# Reading a nanobody interface on a DUF2190 family protein, one mutation at a time

One glutamate stands out on this surface. The patch around it is mostly small and polar, built from serines, threonines, asparagines and glycines, and this is its only charged side chain. Beside it lie a leucine and a proline, a small greasy step in an otherwise polar neighbourhood.

The target is a DUF2190 family protein from Hyphomicrobiales, and the binder is a nanobody. Every structure and every outcome here is computed, resting on how a prediction model rates the interface; nothing has been tested at the bench.

Target sequence: MTMKNFRQPGKTVTCTAPSGGVLSSQALAIGDLFGISAVTAAEGEPFELGIEGVYELPKAAGAIAEGVKVYWSSANGNVTTTASGNKLIGHAIGARADADTTANVRLSN

Starting nanobody: QVQLVESGGGLVQAGGSLRLSCAASGFPVSNFRMYWYRQAPGKEREWVAAINPGGGNTEYADSVKGRFTISRDNAKNTVYLQMNSLKPEDTAVYYCYVFIGRDYWGQGTQVTVSA

Predicted structure:
């Protein structure tokens, strides 16, 4: 049985690389959609954005408790627990100490 | 391929200055938060400075504030650490660092500050 409006599972989606292109494993937002690029692509070329799963991402200073909401700061290029001015991207997997440089994030858009 | 290559280390007397360079390839330094770390013998690696993507806001460890300046030249794809008023306790191997899906560390450059 095939649903006529099904297109794909949606764990990754095809996007157009923004100005400056994208690098494989780069975290970025395409509009309101946050994810991790699967490939390196030049500006204007198609690329696959991973939008589900747990990813290791750079972390702002400050401890992060297990399971809390986390946000992406495009201004700082890292994950933060500060909501204001930042995009909700999911939840922390495992706690992180103030000095840790990365956090594991389960993405939820 | 992401690569980071530090240079500019050396031997300098206390009170002196050095400028470290981190030449990056495989990615534009302007798009990522870039870091300097250092490691003295027998000690854990410690954060020194960071520069944010885009507008380039900077942050420093308390031990180096007012003495060290991180900067970048986007055209040369290079990050710098200007170190002034050097002290013997600044003696360490200095590393450039970025996280893009995984940790990328340079090989380090030795800075030795004699009394």
């Amino acid at each position: 049985m095939t649903m006529k409006n099904f297109r794909q599972p949606g764990k990754t989606v095809t996007c157009t690389a923004p100005s400056g292109g994208v690098l494989s494993s780069q975290a970025l937002a395409i509009g309101d959609l946050f994810g991790i690029s699967a490939v390196t692509a030049a500006e204007g070329e198609p690329f696959e954005l991973g939008i589900e799963g747990v990813y290791e991402l750079p972390k702002a200073a400050g401890a992060i408790a297990e399971g809390v909401k986390v946000y992406w700061s495009s201004a700082n290029g890292n994950v933060t627990t500060t909501a204001s001015g930042n995009k909700l991207i999911g939840h922390a997997i495992g706690a992180r100490a103030d000095a840790d440089t990365t956090a594991n994030v389960r993405l939820s858009n | 391929q992401v690569q980071l290559v530090e240079s500019g280390g050396g031997l300098v007397q206390a009170g002196g200055s050095l400028r470290l360079s981190c030449a990056a390839s495989g990615f534009p330094v302007s798009n990522f938060r870039m870091y300097w770390y250092r490691q003295a013998p027998g000690k854990e690696r410690e954060w020194v400075a960071a520069i944010n993507p885009g507008g380039g806001n900077t942050e420093y460890a308390d031990s180096v504030k007012g003495r060290f300046t991180i900067s970048r030249d986007n055209a040369k794809n290079t990050v710098y650490l200007q170190m002034n008023s050097l002290k013997p306790e600044d003696t360490a191997v200095y590393y450039c660092y970025v996280f893009i899906g995984r940790d990328y560390w340079g090989q380090g450059t030795q800075v030795t500050v004699s009394a």

Residues are numbered by simple count along each chain, not by an antibody scheme. The glutamate is Glu56 of the target, followed by Leu57 and Pro58. In the starting model, the nanobody's Phe99, in CDR3, lies against all three and Thr102. Asn52, in CDR2, hydrogen-bonds to target Asn76, its neighbour Pro53 rests on Asn76 and Gly77, and Phe32, in CDR1, covers Gln26. Each candidate below is compared with the baseline, meaning the best design so far.

1. Would G55S, in CDR2, make a stronger binder, a weaker one, or no change? Stronger, by prediction, and the serine joins the baseline. Neither the old glycine nor the new serine has a steady contact with the target, so the contacts don't explain the gain.

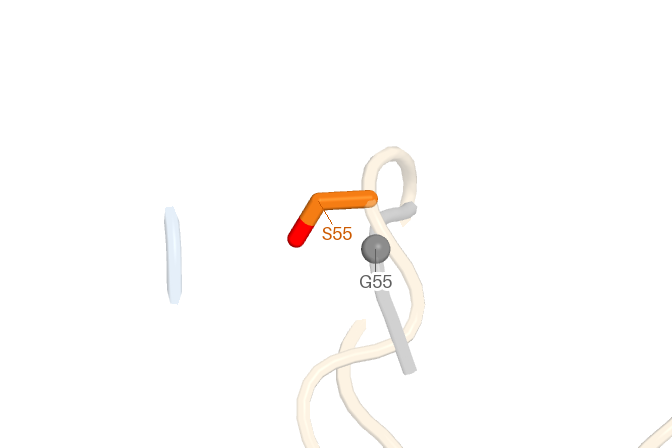
G55S, with the old side chain in gray and the new one in orange; no target residue (blue) is close enough to be drawn. The close-ups each come from a single predicted structure, whose polar contacts are dashed; the description keeps to bonds found in a majority of the models.

2. Is predicted binding increased, decreased or unchanged by D103E, in CDR3? Essentially unchanged, so the baseline keeps its aspartate. Asp103 only grazes target Thr101 and Thr102, whereas Glu103 hydrogen-bonds to Thr101. Elsewhere, a backbone hydrogen bond appears between Gly101 and target Ser25, while Pro53 loses Gly77. Both acids carry the same negative charge, which may be why the swap matters so little.

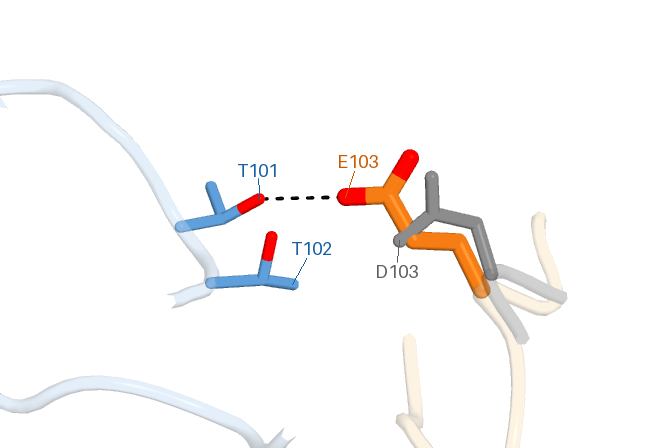
D103E beside target residues Thr101 and Thr102.

3. Does F99S, in CDR3, confer improved recognition of the target? No, recognition is predicted to be far worse, and the mutation is dropped. Phe99 covers Glu56, Leu57, Pro58 and Thr102; with serine, the model can't place the complex dependably. A small polar side chain probably can't replace the greasy surface that phenylalanine offers Leu57 and Pro58.

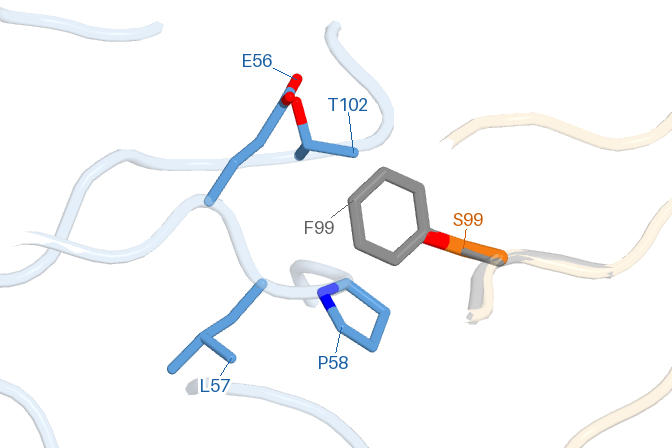
F99S laid onto the earlier design's pose, with target residues Glu56, Leu57, Pro58 and Thr102.

4. P53F, in CDR2: keep, cut, or indifferent? Cut; predicted binding falls sharply. Pro53 sits against target Ala75, Asn76 and Gly77, and the phenylalanine candidate has no reliable pose. The likely problem is size, since phenylalanine is much bulkier than the compact proline it replaces.

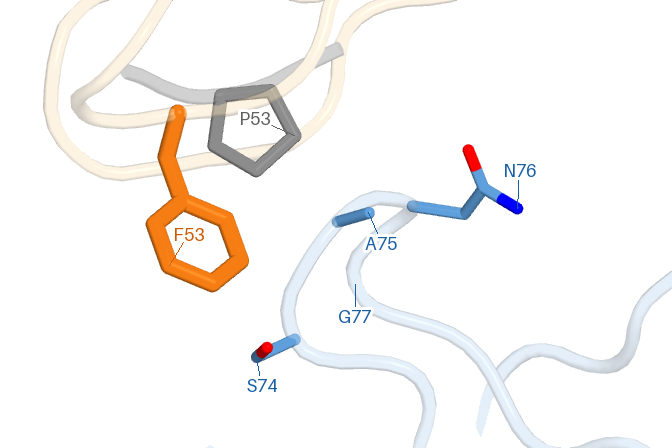
P53F near target residues Ser74, Ala75, Asn76 and Gly77.

5. Does F32L, in CDR1, favour or disfavour binding? It disfavours it, with a plain predicted loss, and the baseline stands. Phe32 covers both Leu23 and Gln26 of the target, while Leu32 keeps only Gln26. Leucine is smaller and lacks the flat aromatic ring, so it probably covers less of this spot.

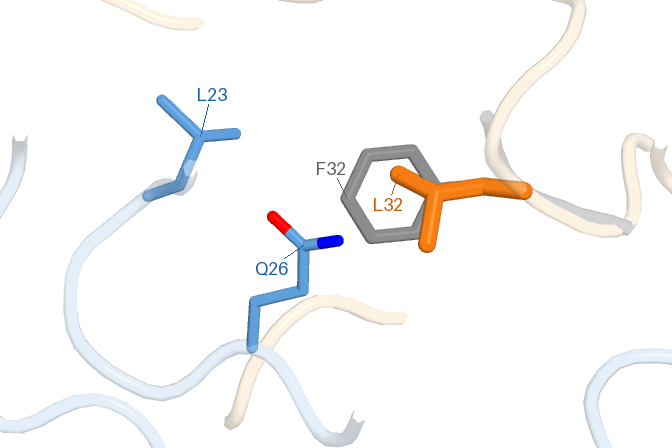
F32L beside target residues Leu23 and Gln26.

6. Is binding lost with F27Y/N31L/F32Y, all in CDR1? Yes, the predicted decline is large, and the baseline is unchanged. Before, Phe27 rests on target Leu23, Phe32 covers Leu23 and Gln26, and Asn31 brushes Ser19, Gly20 and Gly21. Afterwards no trustworthy pose remains. Two of the mutations add a polar hydroxyl to a ring facing Leu23, which may hurt, but the trial can't say which change is responsible.

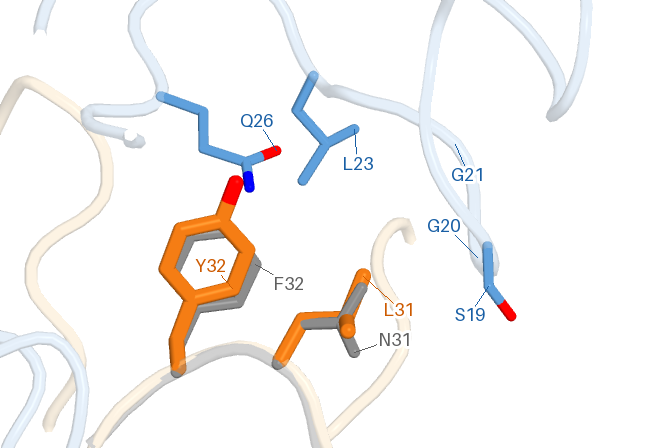
F32Y and N31L laid onto the earlier design's pose, near target residues Ser19, Gly20, Gly21, Leu23 and Gln26.

7. Which bin suits S30G/G54N/D103E, spread across the three CDRs: stronger, weaker, or no change? Stronger, by prediction, and all three mutations enter the baseline. Positions 30 and 54 have no steady target contact before or after. Glu103 hydrogen-bonds to Thr101 and now also rests on Thr102, while Pro53 gives up Gly77. D103E was flat when tried alone, so the gain may come from the other two or from the combination; nothing here separates them.

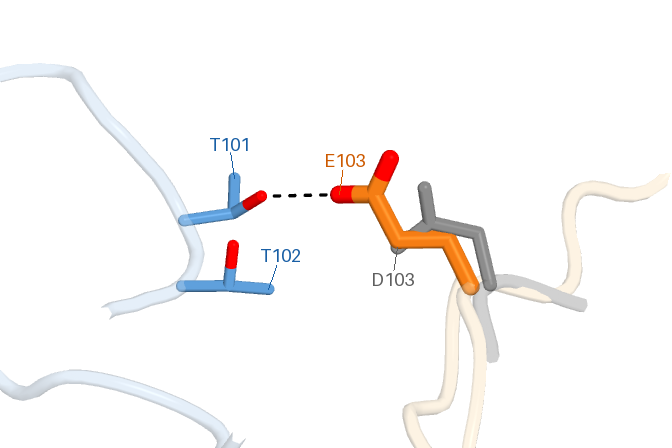
D103E, shown with target residues Thr101 and Thr102.

8. How would you classify F99T: predicted binding increased, decreased or unchanged? Decreased, and by a lot, so Phe99 stays. Its contacts with Glu56, Leu57, Pro58 and Thr102 are replaced by a complex the model can't settle. Threonine is slightly larger than serine, yet it is still small, polar and without a ring, so it probably fails to fill the same role.

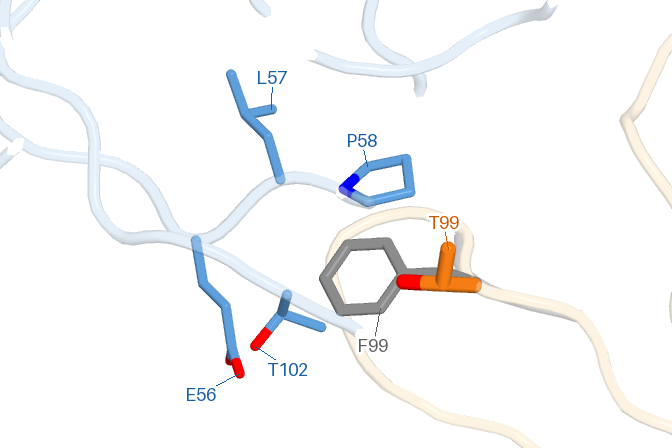
F99T laid onto the earlier design's pose, with target residues Glu56, Leu57, Pro58 and Thr102.

9. Does Y35Q, in CDR1, improve recognition of the target? Yes, by prediction, and glutamine is carried forward. Tyr35 makes only slight contact with target Lys59 and Asn78, and Gln35 has no steady contact at all. The gain therefore comes without any new contact to account for it.

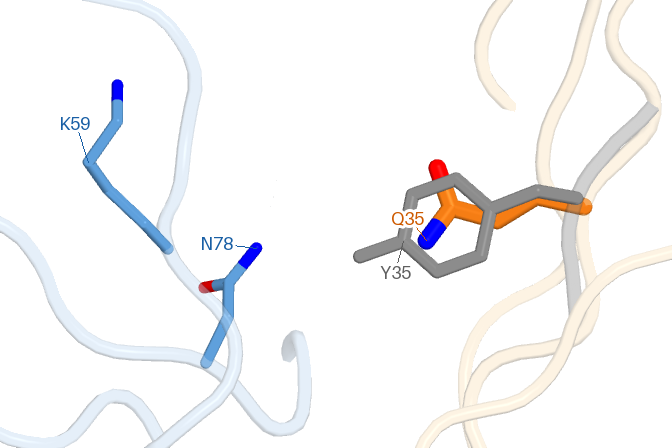
Y35Q near target residues Lys59 and Asn78.

10. Would you keep N31T, in CDR1, cut it, or be indifferent? Indifferent; predicted binding is about flat, and the baseline keeps asparagine. Asn31 just brushes target Gly20, and Thr31 has no steady contact. So little was at stake here that swapping one modest polar side chain for another plausibly costs nothing.

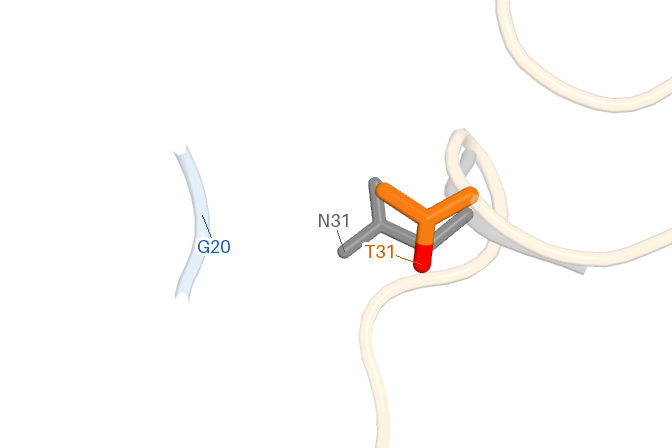
N31T beside target residue Gly20.

11. Does R33Q/P53Y/I100L, one mutation in each CDR, favour or disfavour binding? It strongly disfavours it in the model, and none is kept. Arg33 lightly touches target Asn76 and Asn78, Pro53 rests on Asn76, and Ile100 covers Leu23; the candidate loses any dependable pose. Tyrosine at 53 is again far bulkier than proline, a plausible contributor, though the three changes can't be untangled.

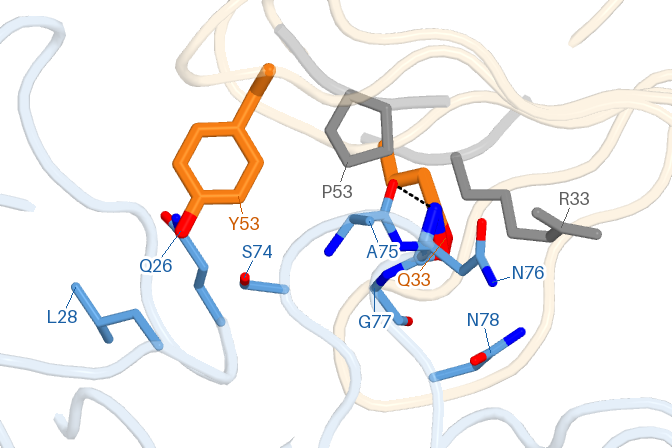
P53Y and R33Q around target residues Gln26, Leu28, Ser74, Ala75, Asn76, Gly77 and Asn78.

12. Is binding lost with G30R/N54G/E103S? Yes, a plain decline is predicted, and the baseline holds. Positions 30 and 54 still have no steady target contact. Glu103 loses its hydrogen bond to Thr101 and its packing against Thr102, leaving Ser103 to graze both. The short, uncharged serine may be part of the cost, but the other two mutations could share it.

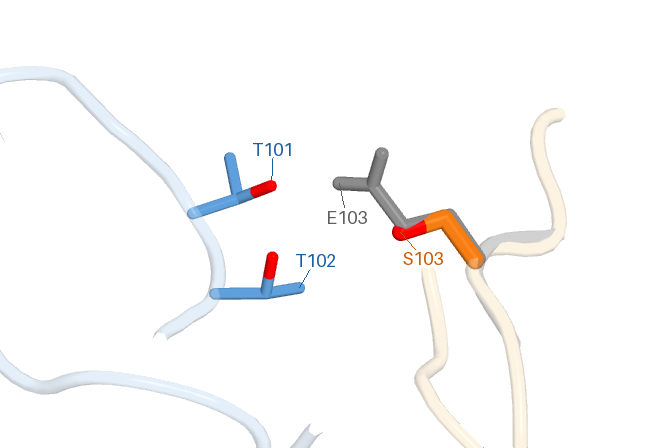
E103S with target residues Thr101 and Thr102.

13. Into which bin does P53I fall: stronger binder, weaker binder, or no change? Much weaker, by prediction, so proline stays. On paper the contacts look richer: Ile53 rests on Asn76 and Gly77, where Pro53 has only Asn76, and its backbone hydrogen-bonds with the backbone of target Ala75. The contacts don't explain the loss, although isoleucine is, once more, larger than proline.

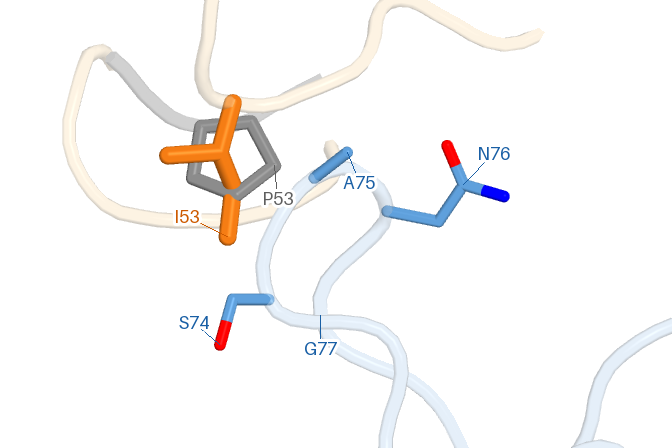
P53I near target residues Ser74, Ala75, Asn76 and Gly77.

14. Is the effect of P28V/N31L/E103H an increase, a decrease or no change in predicted binding? A decrease, of plain size, and the baseline is retained. Leu31 settles on target Gly20 and Pro53 regains Gly77, but His103 only skims Glu56, Thr101 and Thr102, without the old hydrogen bond. Val28 trades a faint touch on Leu23 for one on Gly20, and framework Tyr37 lets go of Thr101. Losing the acid at 103 may matter, but this mixture can't prove it.

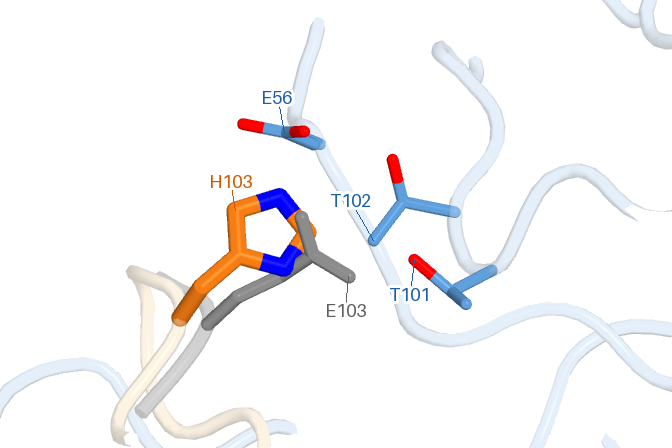
E103H among target residues Glu56, Thr101 and Thr102.

15. Does N52E, in CDR2, confer improved recognition? No, recognition is predicted to be far worse, and asparagine remains. Asn52 hydrogen-bonds to target Asn76 and rests against it, while the glutamate version has no dependable pose. Glutamate is longer and negatively charged, and probably can't stand in for the compact, neutral amide.

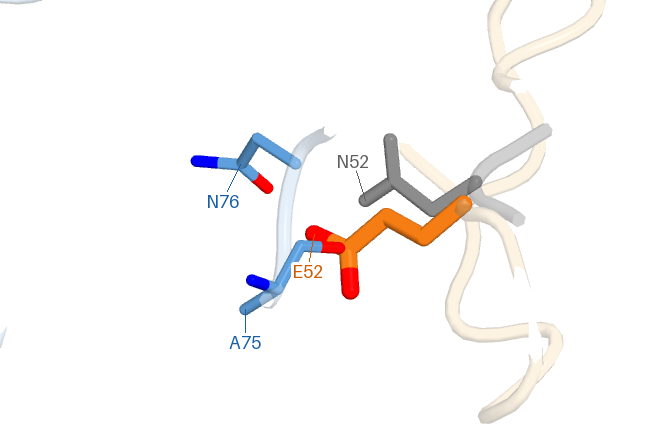
N52E beside target residues Ala75 and Asn76.

16. E103Q: keep, cut, or indifferent? Cut; a large loss of binding is predicted. Glu103 hydrogen-bonds to Thr101 and rests on Thr102, but Gln103 merely grazes Thr101. Glutamine is almost the same size as glutamate but neutral, so the missing negative charge is the likeliest culprit.

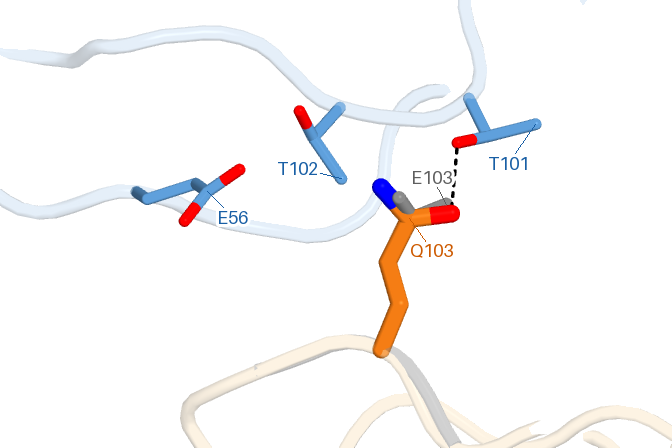
E103Q with target residues Glu56, Thr101 and Thr102.

17. Does G101D, in CDR3, favour or disfavour binding? It disfavours it heavily, by prediction, and glycine stays. Gly101 lightly touches target Ser25 and Glu56, and Asp101 keeps only the faint touch on Ser25. Aspartate puts a negative charge near the negative Glu56, and repulsion between them may contribute.

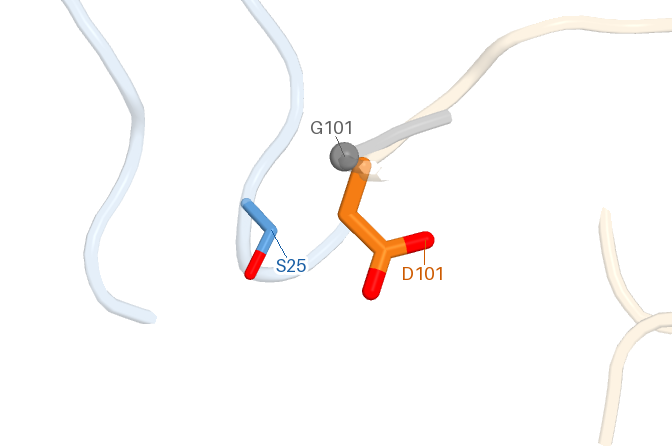
G101D beside target residue Ser25.

18. Is binding lost with F99Y? Yes, a large decline is predicted, and the baseline keeps phenylalanine. Yet Tyr99 still covers Glu56, Leu57, Pro58 and Thr102, and adds hydrogen bonds to Glu56, one of them to its backbone. Elsewhere, Tyr37 loses Thr101 and Glu103 loses its packing on Thr102. Those losses may count, but the contacts at position 99 itself don't explain the fall.

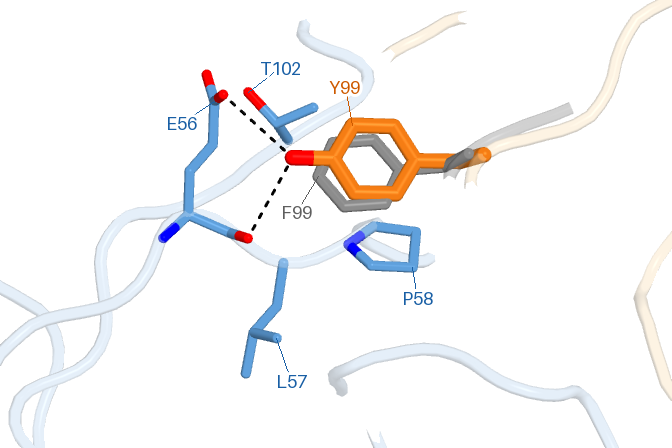
F99Y with target residues Glu56, Leu57, Pro58 and Thr102.

The best design overall is therefore the baseline that came out of Y35Q, carrying G55S, S30G, G54N, D103E and Y35Q. It is predicted to bind far better than the starting nanobody, with a confidently modelled interface.

Final nanobody: QVQLVESGGGLVQAGGSLRLSCAASGFPVGNFRMQWYRQAPGKEREWVAAINPNSGNTEYADSVKGRFTISRDNAKNTVYLQMNSLKPEDTAVYYCYVFIGREYWGQGTQVTVSA

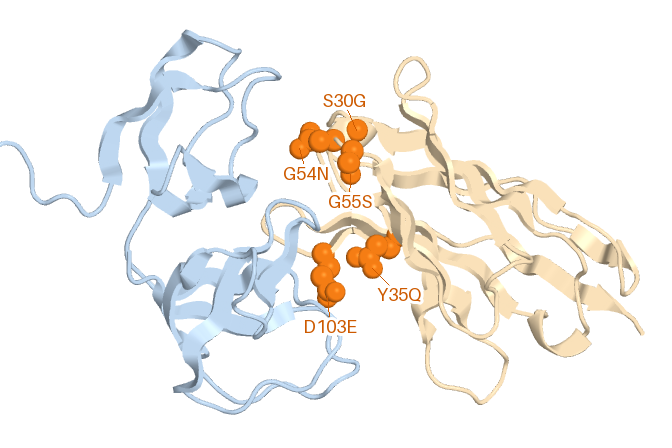
The whole final complex, target in pale blue and binder in pale orange, with the side chains that differ from the start as orange spheres.

What does this target want from a binder? The predictions favour a plain phenylalanine at 99, over Glu56, Leu57 and Pro58. Serine and threonine fail there, and so does tyrosine, despite its extra hydrogen bonds. Phe32 covers Leu23 and Gln26 better than leucine does; tyrosine there was tried only in company. Ile100 also rests on Leu23, but its one replacement came in a group.

Facing Asn76, the predictions favour a compact, neutral asparagine at 52 and a proline at 53. Every larger residue tried at 53 goes with a large loss, though tyrosine was never tried alone. At 103 they favour an acid: aspartate and glutamate were equivalent in the one direct comparison, and glutamine alone costs a great deal. Serine and histidine also went with losses, but in mixed company. At 101, glycine is preferred to aspartate, so avoid adding negative charge close to Glu56.

Away from the main contacts there is more freedom. Position 31 accepts threonine, while Ser55 and Gln35 help for reasons the contacts don't show. Gly30 and Asn54 arrived together with Glu103, so their separate worth remains open. The broader lesson is that more contacts did not always mean a better prediction: P53I and F99Y both gained some and still fell far behind.